How does a small binder grip a surface where oily and charged groups sit side by side? That is the problem posed by this site on a PIN domain-containing protein from Sulfolobaceae, whose helices and loops mix aromatic and aliphatic side chains with acidic ones.

Target sequence: MIVDTGVLIEYINEAGKYHEKVRKLIESSTSLFVTPITLSEVLYVSYRVYREAGLNDANDYAKEFVEWLSSKLKVTEINHEIVIKAGEIKKKYGIALPDCYVIATADYLKDKALFKKEKEIIQAPDRIRKELGDIITFIDEI

Starting nanobody (VHH): DVQLQESGGGLVQAGGSLRLSCAASGSISRFKLMGWWRQAPGKEREFVARIDSSGKIELADSVKGRFTISIDSAENTLALQMNRLKPEDTAVYYCFAFRYSIYWGQGTQVTVSS

Here is the predicted structure of the unmutated complex.
């Protein structure tokens, strides 16, 4: 499965609804993939979480978290086919570009894109679920 | 699941001492950073003390020379020794631990009477 930012950020939020499920997924032998673009998103989102929690070294801790995730997850390569597909998904559905890369990578690898909640994608019509439903899954469904 | 449990709070007269302890539900050595924050009524939570995995200690200016933070590896606990307590030290004291995830204890009340 190719995991999005929202799933990975559940790891750092102990009080989060999906924290324990995500922790087990990352720490298990399950083969999880992450795009390089998603890792960049995780850096600045985790930085904000750490800074708001009062950690003075928030940027260094965000870098350490991203480095640790890179050691636990399989970091995908971005090739020309994925770039074109991500752009086509952006054009057709209007979802955030990093999420387009997650979906495009899942399509390329013949795997699933794992998101936290439909709300993260649902700004596009319910047709995303109907047309991309074989590629997209949510943390509640696994 | 990581659980942090504070103990050692209570009522003490000004000039007195208290020792707070924080027990974790696993090896405390797994954490990059541990420490103490406090929140007085009507105030924002403020930093008190922290110790990292290398043994580097940082203390808030308001507690330097009075408070000592330490790790007891044998008991698997974080401790805060509070000496020469003042009424302005009255607060709920929270244990905190960090390794990628942030963990907070439920807090223990410290009350310093004049």
């Amino acid at each position: 499965m190719i995991v999005d930012t929202g799933v990975l950020i559940e790891y750092i939020n102990e009080a989060g609804k999906y924290h324990e499920k995500v922790r087990k997924l990352i720490e298990s032998s399950t083969s999880l993939f992450v795009t390089p673009i998603t890792l960049s998103e995780v850096l600045y989102v985790s930085y904000r979480v750490y800074r708001e929690a009062g950690l003075n070294d928030a940027n260094d801790y965000a870098k350490e978290f991203v480095e640790w995730l890179s050691s636990k997850l399989k970091v995908t390569e971005i090739n020309h086919e994925i770039v074109i597909k991500a752009g086509e998904i952006k054009k057709k559905y209007g979802i955030a570009l990093p999420d387009c890369y997650v979906i495009a990578t899942a399509d390329y690898l013949k795997d699933k894109a794992l998101f936290k909640k439909e709300k993260e994608i649902i700004q596009a019509p319910d047709r995303i679920r109907k047309e991309l439903g074989d590629i997209i899954t949510f943390i509640d469904e696994i | 699941d990581v659980q942090l449990q504070e103990s050692g709070g209570g009522l003490v007269q000004a000039g007195g001492s208290l020792r707070l302890s924080c027990a974790a539900s696993g090896s405390i050595s797994r954490f990059k950073l541990m420490g103490w924050w406090r929140q007085a009524p009507g105030k924002e939570r403020e930093f008190v003390a922290r110790i990292d995995s290398s043994g580097k200690i940082e203390l808030a200016d308001s507690v330097k020379g009075r408070f000592t933070i330490s790790i007891d590896s044998a008991e698997n606990t974080l401790a805060l020794q509070m000496n020469r307590l003042k009424p302005e030290d009255t607060a709920v004291y929270y244990c905190f631990a960090f390794r990628y995830s942030i963990y907070w204890g439920q807090g223990t009340q410290v009350t310093v009477s004049s």

Residues are numbered sequentially along each chain, without an antibody numbering scheme. Every structure and binding effect here is computed, and none is measured. Each round tests a mutation against the parent sequence, meaning the best design so far, and only improvements are carried forward.

## Round 1: Y100K

Tyr100, in the nanobody's CDR3 loop, touches target Tyr11, Glu64, Phe65 and Trp68, and its backbone hydrogen-bonds to target Tyr50. What happens with lysine here?

Prediction: Computed binding goes down sharply. The model finds no reliable placement for the mutant, so there are no contacts to interpret. Losing a ring among aromatic neighbours is a plausible cause.

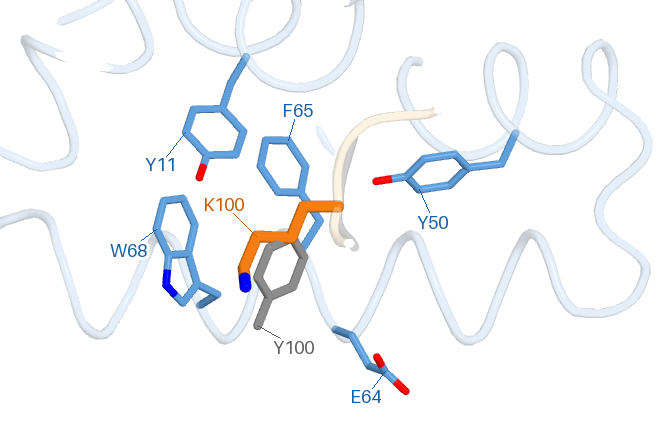
Y100K, with the old side chain in gray, the new one in orange, and target Tyr11, Tyr50, Glu64, Phe65 and Trp68 in blue. The close-ups each come from a single predicted structure, whose polar contacts are dashed; some don't hold up in repeat predictions, and the text doesn't count them.

## Round 2: Y100I

Can isoleucine, nonpolar and branched, take the place of Tyr100 against the same aromatic cluster?

Prediction: It scores below the parent sequence. Ile100 keeps the backbone hydrogen bond and reaches target Tyr11, Phe65 and Trp68, but not Glu64. It probably covers the patch less fully than tyrosine.

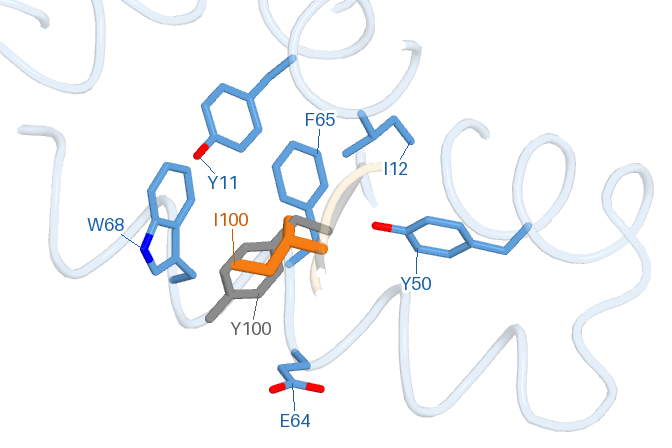
Y100I beside target Tyr11, Tyr50, Glu64, Phe65 and Trp68.

## Round 3: S101T

Ser101 in CDR3 hydrogen-bonds to the backbone of target Tyr11 and rests against Ile12. What does threonine's extra methyl group do?

Prediction: Predicted affinity rises, and S101T joins the parent sequence. Thr101 retains both interactions and also meets target Glu14 and His19. The methyl seems to add packing while the hydroxyl keeps its job.

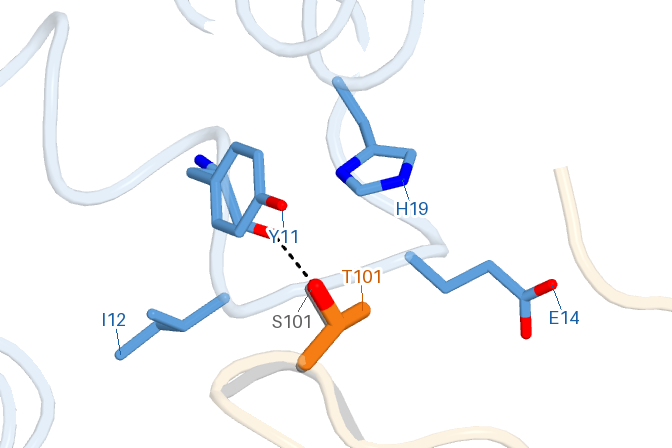
S101T with target Tyr11, Ile12, Glu14 and His19.

## Round 4: T101M

Thr101 now combines that hydrogen bond with contacts to target Ile12, Glu14 and His19. How does the longer methionine compare?

Prediction: It comes out far behind. Met101 touches those same residues but has no hydroxyl for the Tyr11 backbone. Binder Ile102 also loses its backbone hydrogen bond with target Ile12, and binder Asp1 its links to target His19 and Arg23, suggesting that the bulk displaces the loop.

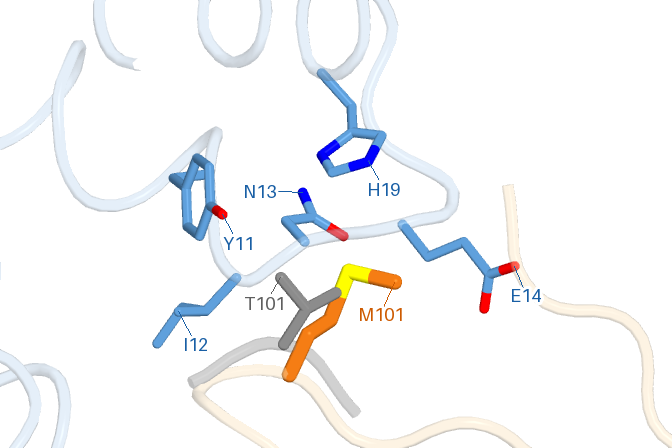
T101M near target Tyr11, Ile12, Glu14 and His19.

## Round 5: F98Q

Phe98 in CDR3 lies against target Tyr50, Leu55 and Tyr61. How does polar glutamine fare there?

Prediction: Predicted affinity falls steeply. Gln98 only grazes those residues, and a new salt bridge from binder Arg50 to target Asp57 does not compensate. An amide is probably a poor partner for this greasy patch.

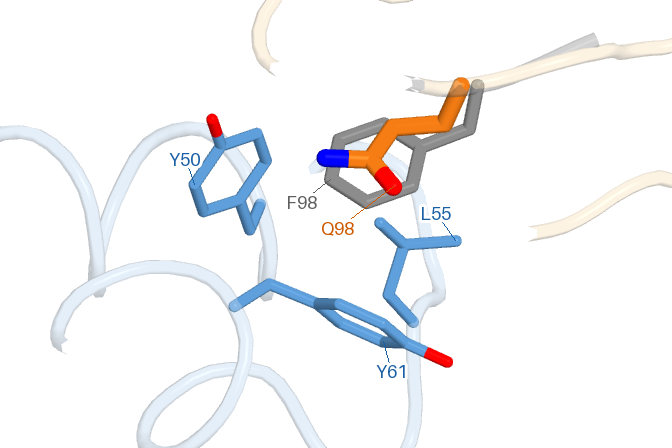
F98Q facing target Tyr50, Leu55 and Tyr61.

## Round 6: Y100L

Leucine branches farther from the backbone than isoleucine. Can it stand in for Tyr100 against target Tyr11, Glu64, Phe65 and Trp68?

Prediction: The mutant underperforms badly in silico. Leu100 keeps all those partners and the backbone hydrogen bond, so the contacts do not explain the drop. The flat shape of a ring may matter.

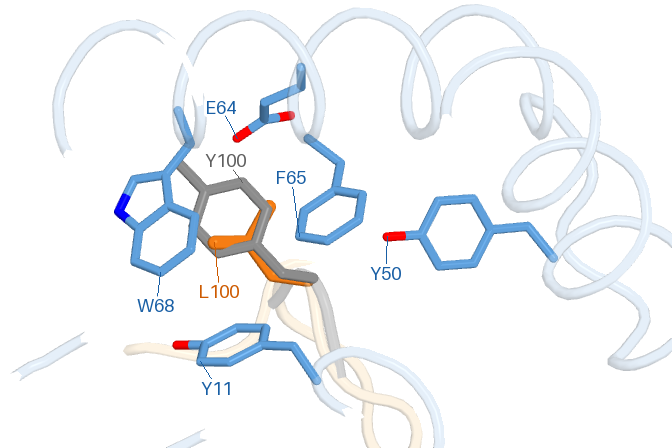
Y100L among target Tyr11, Tyr50, Glu64, Phe65 and Trp68.

## Round 7: I102L

Ile102 in CDR3 leans on target Tyr50 and shares a backbone-to-backbone hydrogen bond with target Ile12. Does its isomer leucine make a difference?

Prediction: Computed binding is essentially unchanged, so Ile102 stays. Leu102 preserves both interactions and adds target Ala53. Either shape appears acceptable at this size.

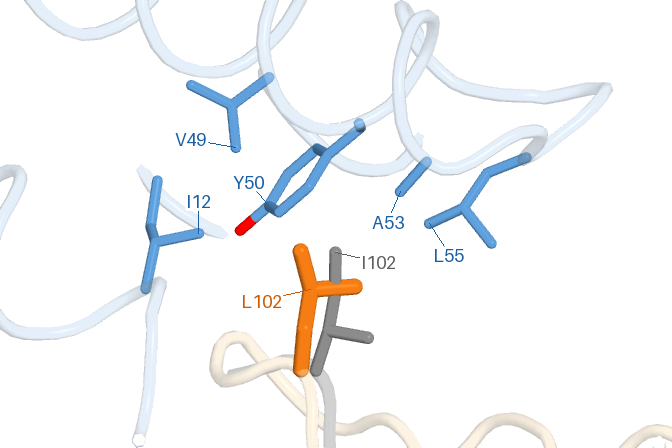
I102L with target Ile12, Val49, Tyr50, Ala53 and Leu55.

## Round 8: R30V

Arg30, in the binder's CDR1 loop, makes no lasting contact with the target. What follows from trading it for small, neutral valine?

Prediction: The two score about level, and Arg30 remains. Val30 finds no stable partner either, which likely explains the indifference.

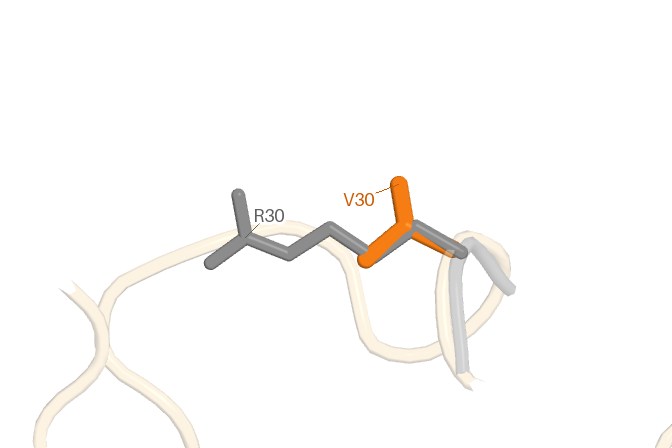
R30V, with no target residue near enough to draw.

## Round 9: I102R

Ile102 sits against target Tyr50, its backbone paired with that of target Ile12. How does a long, positively charged arginine do here?

Prediction: It scores far below the parent sequence. No trustworthy bound arrangement emerges, so the cause is uncertain, but a large charged group may not fit this mostly nonpolar spot.

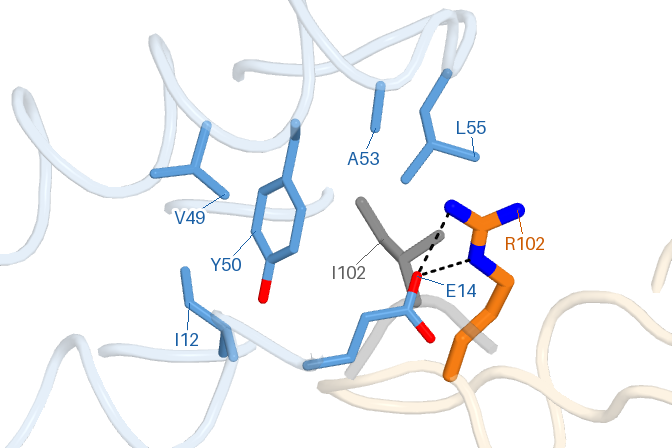
I102R near target Ile12, Glu14, Tyr50, Ala53 and Leu55.

## Round 10: I102V

Valine branches like Ile102 but is a carbon shorter. What does that trim do beside target Tyr50 and Ile12?

Prediction: Computed binding goes down. Val102 touches target Ala53 but loses Tyr50 and the backbone bond to Ile12, while binder Asp1 and Thr101 both let go of target His19. The missing carbon may help seat the loop.

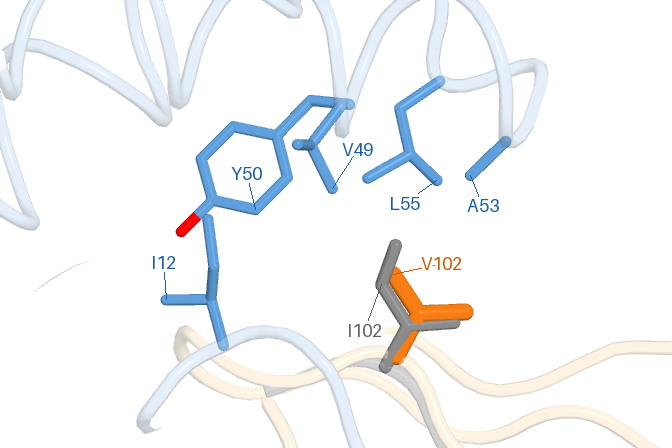
I102V alongside target Ile12, Val49, Tyr50, Ala53 and Leu55.

## Round 11: F98Y

The ring of Phe98 meets target Tyr50, Leu55 and Tyr61. What if it gains a hydroxyl?

Prediction: The mutant comes out well behind. Tyr98 keeps the same neighbours, but binder Asp1, Lys32 and Thr101 lose contacts with target His19, Tyr61 and Ile12, respectively. Accommodating the polar tip may shift the whole nanobody.

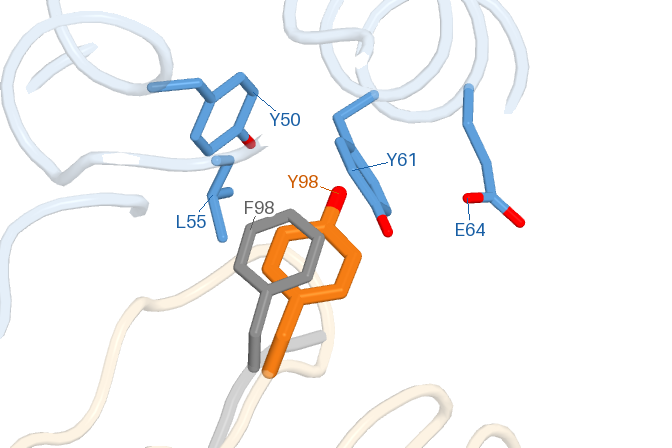
F98Y with target Tyr50, Leu55, Tyr61 and Glu64.

## Round 12: T101L

Thr101 bonds to the target's Tyr11 backbone amid Ile12, Glu14 and His19. Does leucine suit this niche?

Prediction: Predicted affinity falls a long way. Leu101 loses that bond and the His19 contact, and the same binder Asp1 and Ile102 interactions vanish as with methionine. Both results point to a need for a small, hydroxyl-bearing residue.

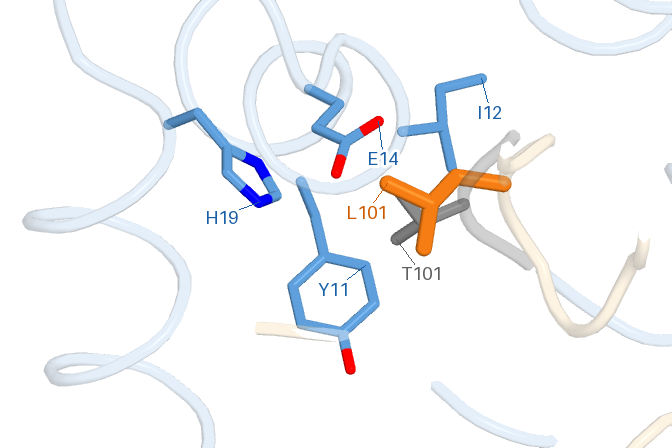
T101L beside target Tyr11, Ile12, Glu14 and His19.

## Round 13: Y100M

Methionine is flexible and often sits near aromatic rings. Can it replace Tyr100 against target Tyr11, Glu64, Phe65 and Trp68?

Prediction: It underperforms by a wide margin in silico. Met100 holds the aromatic contacts and backbone bond but misses Glu64, and binder Lys32 slips off target Tyr61. A flexible chain may brace the interface less well than a rigid ring.

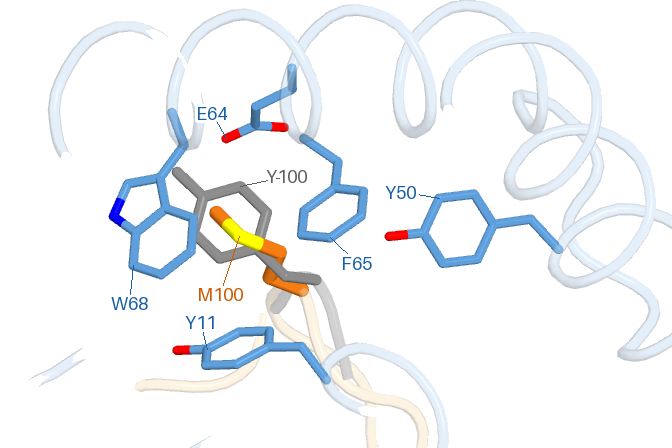
Y100M amid target Tyr11, Tyr50, Glu64, Phe65 and Trp68.

## Round 14: L33F

Leu33 in CDR1 only brushes target Leu55 and Tyr61. What does a larger phenylalanine change?

Prediction: Predicted affinity holds about steady, and Leu33 is retained. Phe33 makes fuller contact with both residues, so extra packing alone evidently need not help.

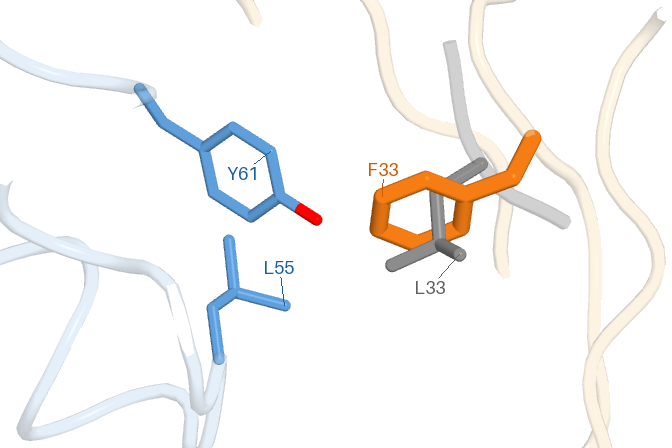
L33F next to target Leu55 and Tyr61.

## Round 15: Y100R

Tyr100 touches the target's acidic Glu64 as well as its aromatic cluster. How does arginine, with its flat, charged tip, compare?

Prediction: Arginine scores below tyrosine. Arg100 keeps the backbone bond and target Tyr11, Phe65 and Trp68, but forms no salt bridge with Glu64. Its planar tip may partly mimic a ring, though the contacts do not explain why arginine and isoleucine cost less than the other replacements.

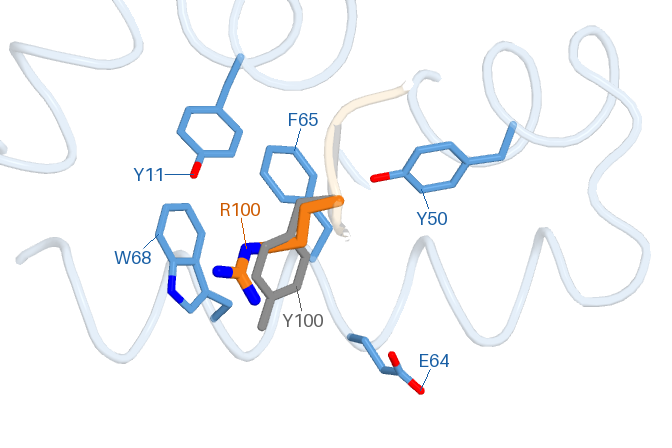
Y100R with target Tyr11, Tyr50, Glu64, Phe65 and Trp68.

## Round 16: K32R

Lys32 in CDR1 lies along target Tyr61 and forms a salt bridge with Glu64. Does it matter if arginine supplies the charge?

Prediction: Computed binding goes up, and K32R is carried forward. Arg32 has the same partners, so the contacts alone give no reason. Its broad guanidinium group may meet the carboxylate and the ring with better geometry.

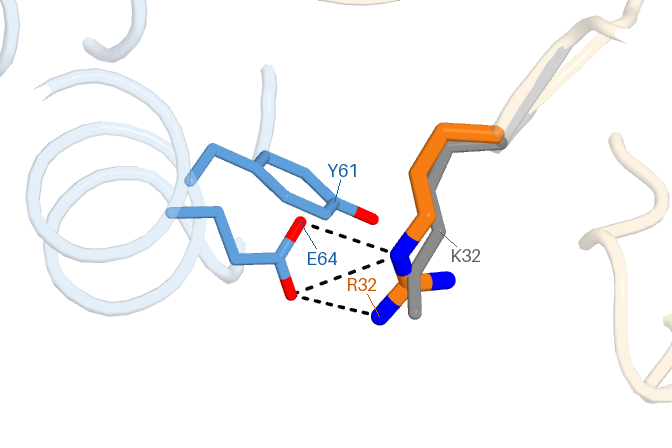
K32R facing target Tyr61 and Glu64.

## Round 17: F98L

Phe98 spans target Tyr50, Leu55 and Tyr61. What happens with leucine, smaller but still nonpolar?

Prediction: The mutant outperforms the parent sequence in silico and is kept. Leu98 touches Tyr50 and Tyr61 but gives up Leu55, while binder Arg32 gains packing against target Glu64, and binder Ile102 against target Ile12. Less bulk may let the neighbouring residues settle closer.

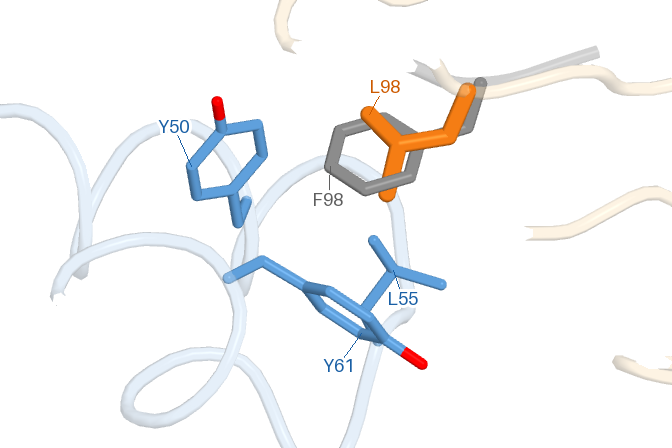
F98L beside target Tyr50, Leu55 and Tyr61.

## What this target wants

The best design carries K32R/F98L/S101T. It comes out far ahead of the start in the prediction, with a confidently modelled interface.

Final sequence: DVQLQESGGGLVQAGGSLRLSCAASGSISRFRLMGWWRQAPGKEREFVARIDSSGKIELADSVKGRFTISIDSAENTLALQMNRLKPEDTAVYYCFALRYTIYWGQGTQVTVSS

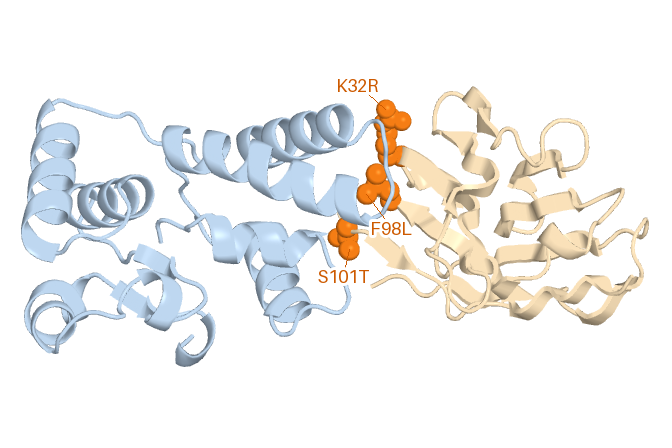
The final complex, with the target in pale blue, the binder in pale orange and the K32R/F98L/S101T side chains as orange spheres.

The predictions favor an interface built around the binder's CDR3. Position 100 is best served by tyrosine, set against target Tyr11, Phe65 and Trp68, although no other aromatic residue is tested there. Position 101 favors a small side chain whose hydroxyl reaches the target's Tyr11 backbone, with threonine ahead of serine.

On either side, the preference is for medium-sized nonpolar residues against target Tyr50: leucine at 98, and isoleucine or leucine at 102, where the backbone pairs with target Ile12. In CDR1, arginine is preferred to lysine at 32, opposite target Tyr61 and Glu64, while the mutations at 30 and 33 make little difference.

The changes to avoid, as modelled, are removing the ring at 100, adding polar groups at 98, putting bulky nonpolar residues at 101, and shortening 102 or placing arginine there. Several of these also break contacts elsewhere, so each side chain is best judged by how the whole interface sits around it.